# An antibody Fv against an HPr-rel-A system PqqD family protein

The surface this binder covers spans two helical stretches, a short piece of strand and an acidic loop, mixing charged side chains with small hydrophobic ones. It belongs to an HPr-rel-A system PqqD family protein from Alphaproteobacteria.

Target: MPDPAYRAAPPGALRVEPLGEVTAIFDRRSVQTHLVVSPMPEILEAMGTGDCDAATLAARLAARFDLDGAADVGAILNERLGELAAMGLVERA

Starting Fv: VH: QVQLVETGGGLVQPGGSLRLSCEASEIAYRYYNDTWVRQAPGKGLEWVSLIKSSGRTYLSDSLKGRFTVSRDNSKNTMNLEMNSLRAGDTAVYYCARMEYPIGAIEDVWGQGTTVTVSS VL: AIQLTQSPSSLSASVGDRVTITCQATHDDSNYANWYQQKPGKAPKLLIYDASNLQTGVPSRFSGSGFGTTFTFTISSLQPEDIATYFCHQEGPNQWIFGPGTKVEIK

Every structure here, and every gain, loss or tie, is computed rather than measured. Each step modifies the template, meaning the best design so far. Numbering is sequential along each chain, and residues without a heavy-chain or light-chain label belong to the target.

## The helix carrying A59 and R64

Q: Would Y to F at heavy-chain position 100 be expected to disrupt binding?

A: No, predicted binding looks undisturbed, and the template stays. Both rings pack against R64 and F65, suggesting that the hydroxyl adds little here.

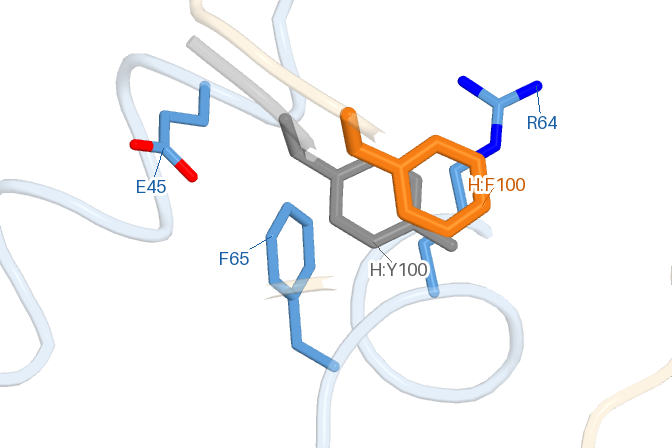
Heavy-chain Y to F at position 100 near E45, R64 and F65, with the old side chain gray, the new one orange and target residues blue. In every panel, a dashed line is a polar contact in that particular model; the text goes by what most predictions agree on, which may be fewer bonds.

Q: With S to N at light-chain position 30 and N to L at 31, is the Fv a weaker or stronger predicted partner?

A: Stronger, it appears, and this becomes the template. Light-chain position 30 still rests on A55, while 31 gains a contact with A59. Leucine suits that small nonpolar patch, though neither substitution is tested alone. Heavy-chain Y29 lets go of E45.

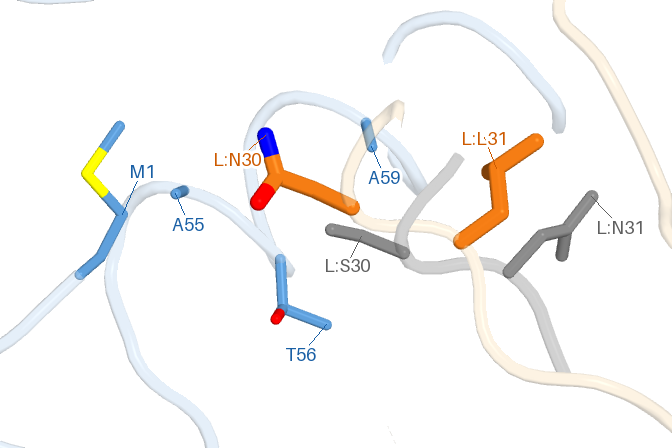
Light-chain S to N at position 30 and N to L at 31, near A55, T56 and A59.

Q: Is modelled binding diminished by W to D at light-chain position 96?

A: Yes, diminished, so the template stays. Neither residue steadily touches the target, yet heavy-chain Y58 loses D66 and light-chain L31 loses A59. The tryptophan may support the binding loops from behind.

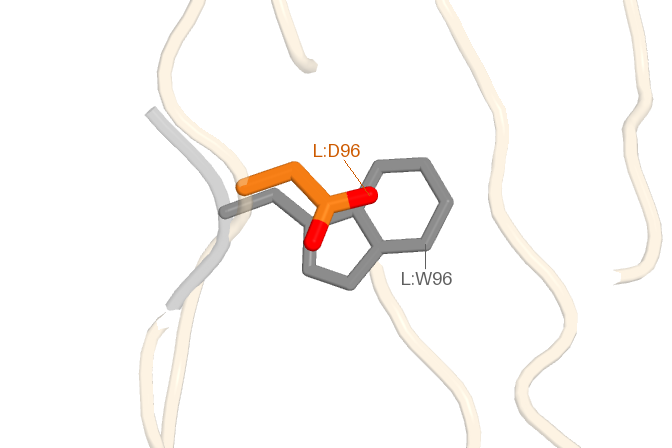
Light-chain W to D at position 96, with no target residue close enough to draw.

## The D66 loop and the light-chain rim

Q: Do heavy-chain K to R at position 52 and S to A at 54, with light-chain D to Q at 29 and G to S at 92, improve predicted binding?

A: No, this is a large regression, with no reliable placement on the target. In the template, heavy-chain K52 hydrogen-bonds to the A62 and A63 backbone and pairs with D66, which heavy-chain S54 also bonds. Disturbing that network is plausible, but the four effects cannot be separated.

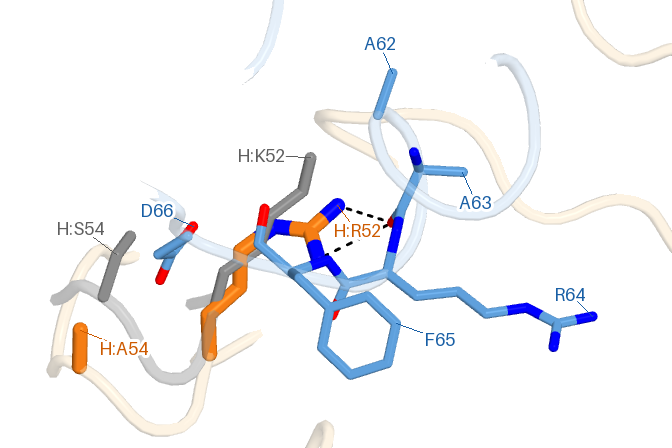
Heavy-chain K to R at position 52 and S to A at 54, near A62, A63 and D66.

Q: Does L to V at light-chain position 31 compromise recognition in the model?

A: No, recognition is essentially unaffected, and leucine stays. The shorter valine only grazes A59, while heavy-chain R30 gains a salt bridge to E42. Close packing on A59 seems dispensable.

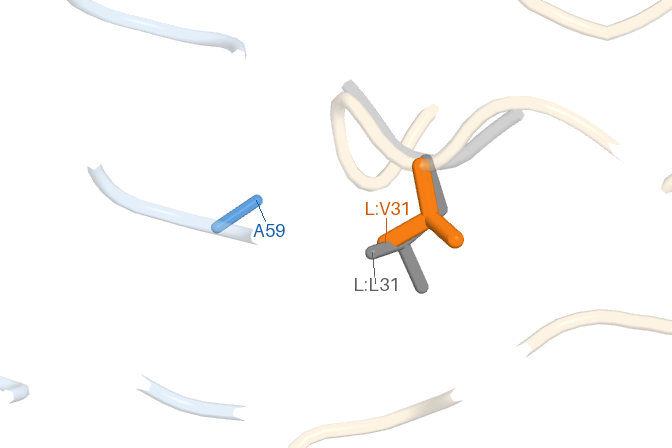
Light-chain L to V at position 31 beside A59.

Q: Would A to S at heavy-chain position 104, with D to N at light-chain position 29, disrupt predicted binding?

A: No, it looks undisturbed, and the template stays. The new serine brushes E45, and light-chain position 29 still skims A59. The Fv shifts, apparently in an even trade: heavy-chain I102 gains P18 and P41, while heavy-chain R30 loses E45 and heavy-chain Y31 loses E42.

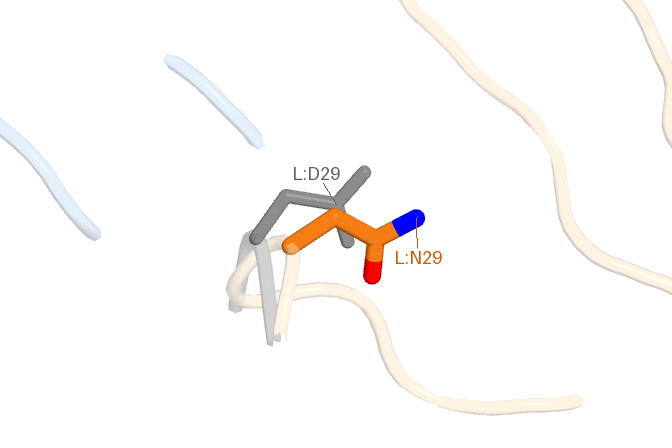
Light-chain D to N at position 29, with the old binder laid onto the new pose and no target residue close enough to draw.

Q: Do heavy-chain K to R at position 52, R to P at 56 and Y to F at 58, plus light-chain D to R at 50, make a weaker or stronger predicted partner?

A: Much weaker, it appears, with no dependable pose. All three original heavy-chain residues contact D66, and light-chain D50 forms salt bridges with R60 and R64. An arginine facing those two would probably be repelled, though any of the substitutions could contribute.

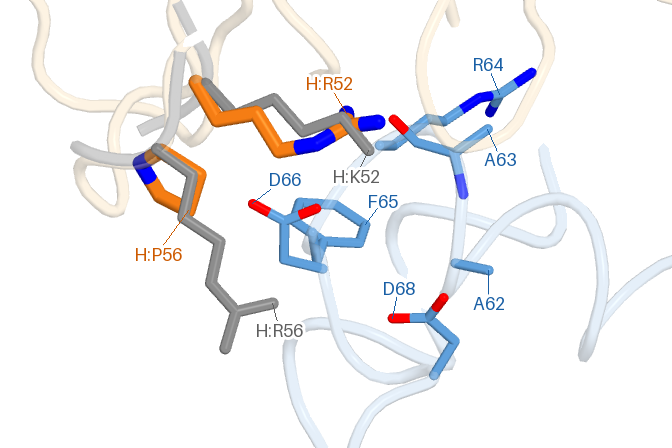
Heavy-chain K to R at position 52 and R to P at 56, laid onto the earlier design's pose near A63, D66 and D68.

## The face between E45 and F65

Q: Is computed binding diminished by Y to E at heavy-chain position 100 with D to Q at light-chain position 50?

A: Yes, greatly, and no convincing complex forms. The pair removes both the ring lying against R64 and F65 and a charge partner for R60 and R64. Either loss could matter.

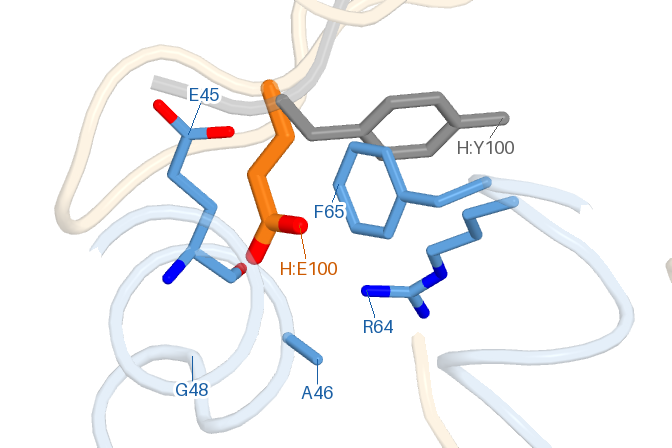
Heavy-chain Y to E at position 100, laid onto the earlier design's pose near E45, R64 and F65.

Q: Does Y to F at heavy-chain position 100, with G to A at light-chain position 92, represent a predicted improvement?

A: No, a regression, so neither is kept. The phenylalanine holds R64 but loses F65, and light-chain position 92 barely reaches A63 either way. Since phenylalanine alone is neutral in the starting design, the alanine or the combination may be responsible.

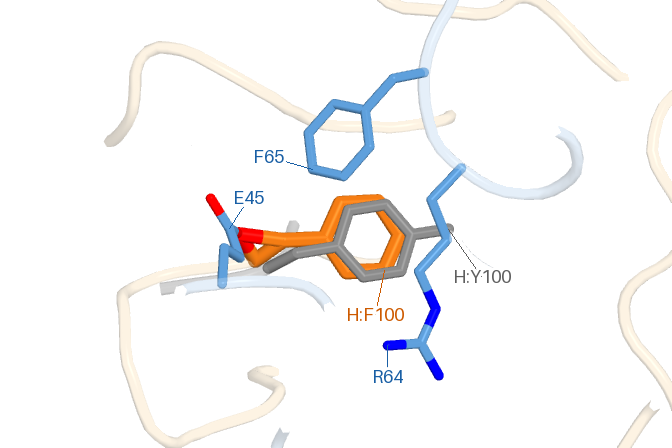
Heavy-chain Y to F at position 100 near E45, R64 and F65.

Q: Do R to Y at heavy-chain position 30 and Y to V at 58 compromise modelled recognition?

A: Yes, severely, leaving the Fv's placement uncertain. In the template, heavy-chain R30 lies against P18 and pairs with E45, while heavy-chain Y58 hydrogen-bonds to D66. Losing polar contacts at both ends of the site may be too much at once.

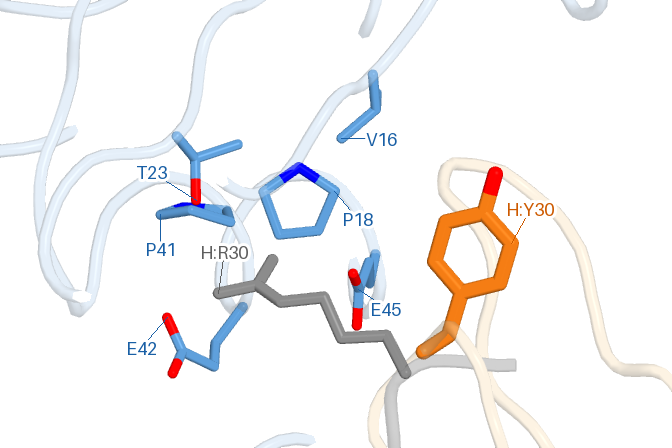
Heavy-chain R to Y at position 30 near P18, E42 and E45.

Q: Would heavy-chain A to S at position 104 and I to L at 105, with light-chain N to G at 30 and G to A at 92, be expected to disrupt binding?

A: No, predicted binding is enhanced, and all four enter the template. Light-chain position 30 trades packing on A55 for a backbone hydrogen bond to R60, perhaps helped by glycine's flexibility. The other three only graze E45, R64 and A63, respectively. The Fv shifts much as in the earlier step with serine at heavy-chain position 104. That step is neutral, so the shift alone probably does not explain the gain.

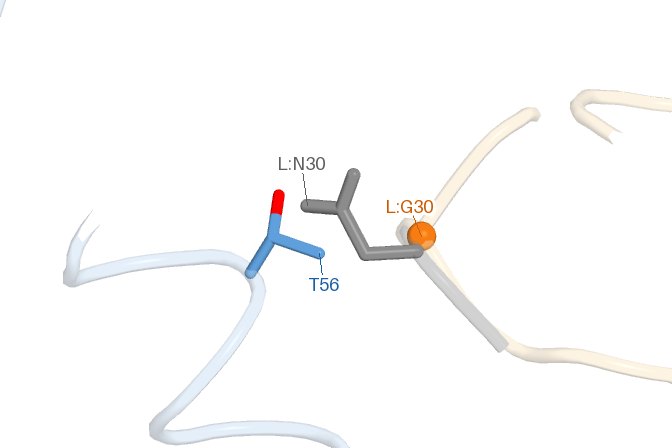
Light-chain N to G at position 30 near T56, with the old binder laid onto the new pose.

## Around R60, R64 and D66

Q: Does A to F at light-chain position 33 make a weaker or stronger predicted partner?

A: Stronger, it appears, and this becomes the template. Neither side chain steadily contacts the target, but light-chain L31 now packs on R60 and heavy-chain Y31 recovers E42. The larger residue may adjust the loops from within.

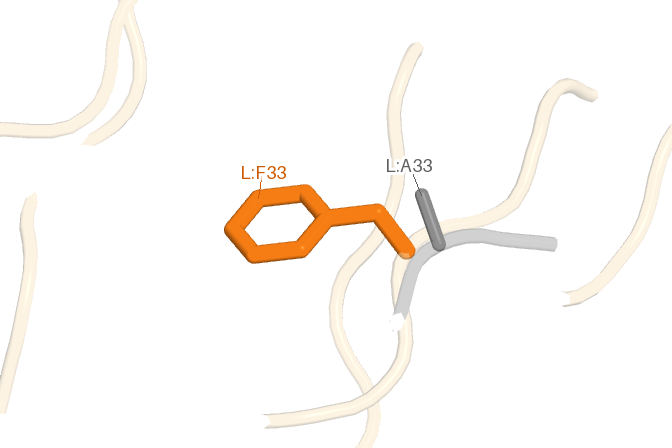
Light-chain A to F at position 33, with no target residue close enough to draw.

Q: Is predicted binding diminished by E to W at light-chain position 91?

A: Yes, sharply. Tryptophan packs on A63 and R64 and bonds to the A63 backbone, but the salt bridge to R64 disappears. Heavy-chain N33 and K52 also lose their bonds to A63. Bulk seems a poor replacement for charge here.

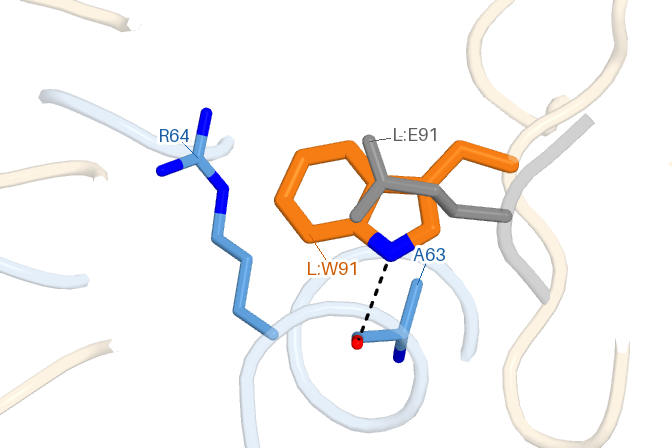
Light-chain E to W at position 91 beside A63 and R64.

Q: Do Y to D at heavy-chain position 100 and L to F at light-chain position 31 improve computed binding?

A: No, they bring a large regression. The aspartate still touches R64 and F65 and adds a salt bridge to R64, but it sits close to the like-charged E45. Light-chain position 31 keeps A59 and loses R60. Repulsion would fit both steps that put an acid at heavy-chain position 100, though neither isolates it.

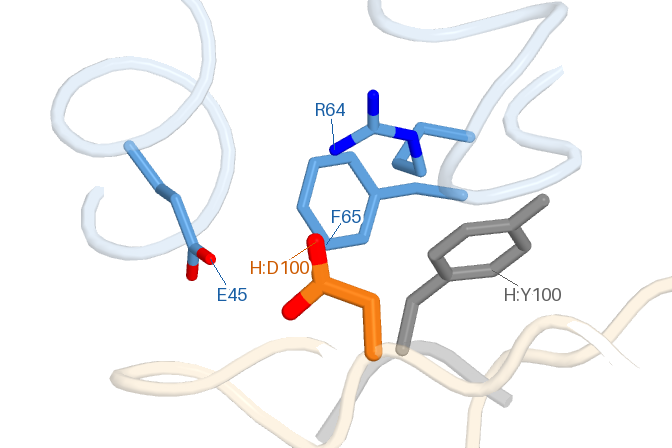
Heavy-chain Y to D at position 100 near E45, R64 and F65.

Q: Does Y to K at light-chain position 32 compromise predicted recognition?

A: Yes, it is compromised, and tyrosine stays. The ring packs against R60, A63 and R64. Lysine loses A63 and brings a positive charge close to R60, which probably accounts for the decline.

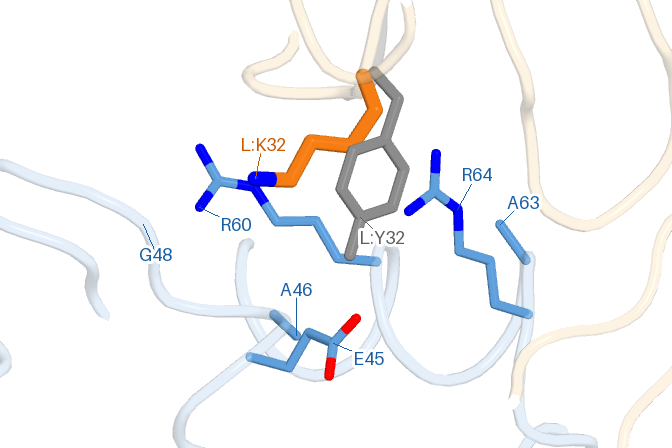
Light-chain Y to K at position 32 near R60, A63 and R64.

Q: Would S to R at heavy-chain position 54 and Y to S at 58 disrupt modelled binding?

A: No, it looks undisturbed, and the template stays. Heavy-chain position 54 bonds to D66 through its backbone, which arginine preserves while adding packing. Heavy-chain position 58 has no steady contact in this template, which may explain its tolerance.

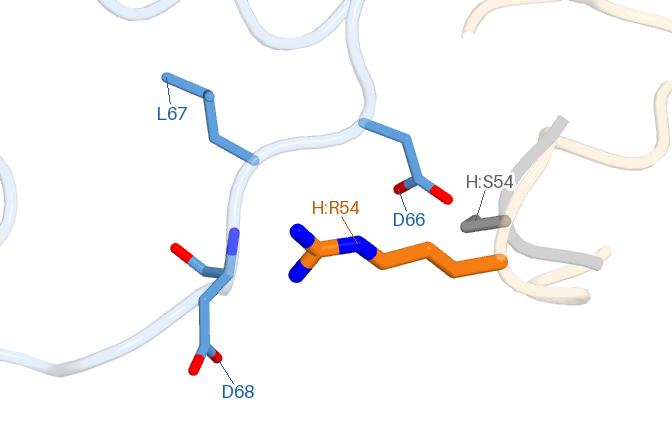
Heavy-chain S to R at position 54 near D66, L67 and D68.

## The whole interface

The best design is the template ending with A to F at light-chain position 33. It also carries light-chain G30, L31 and A92 and heavy-chain S104 and L105. Its interface is confidently modelled, and its predicted binding is far better than the starting Fv's.

Final Fv: VH: QVQLVETGGGLVQPGGSLRLSCEASEIAYRYYNDTWVRQAPGKGLEWVSLIKSSGRTYLSDSLKGRFTVSRDNSKNTMNLEMNSLRAGDTAVYYCARMEYPIGSLEDVWGQGTTVTVSS VL: AIQLTQSPSSLSASVGDRVTITCQATHDDGLYFNWYQQKPGKAPKLLIYDASNLQTGVPSRFSGSGFGTTFTFTISSLQPEDIATYFCHQEAPNQWIFGPGTKVEIK

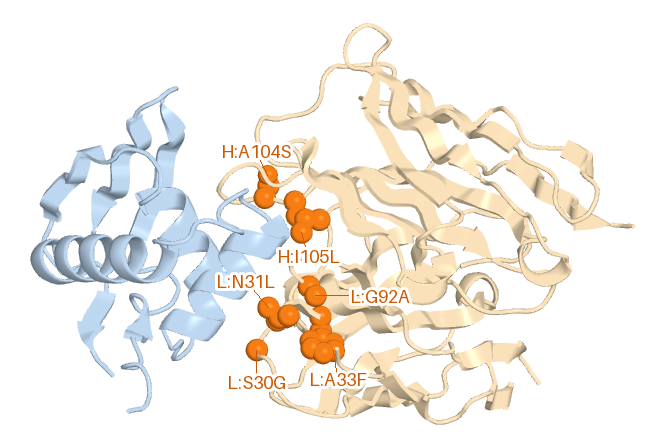
The final complex, with the target pale blue, the binder pale orange and side chains that differ from the start as orange spheres.

The predictions favor surrounding R64 with acids at light-chain positions 50 and 91 and aromatic rings at heavy-chain 100 and light-chain 32. Light-chain E91 and Y32 have the clearest support, since replacing either alone lowers predicted binding. Nearby, the better designs have an aliphatic residue at light-chain 31, glycine at light-chain 30 bonding to R60, and bulky supports at light-chain 33 and 96.

At the acidic loop, the favored design offers polar and basic groups: heavy-chain N33 and K52 for the backbone around A63, heavy-chain S53 and S54 for D66, and heavy-chain R56 for D68. Across the site, heavy-chain Y31 bonds to E42, heavy-chain I102 covers P18 and P41, and the heavy-chain G103 backbone meets E45.

The predictions disfavor positive charge beside R60 and trading light-chain E91 for bulk. Acids at heavy-chain 100 and arginine at heavy-chain 52 also look risky, though both appear only alongside other substitutions.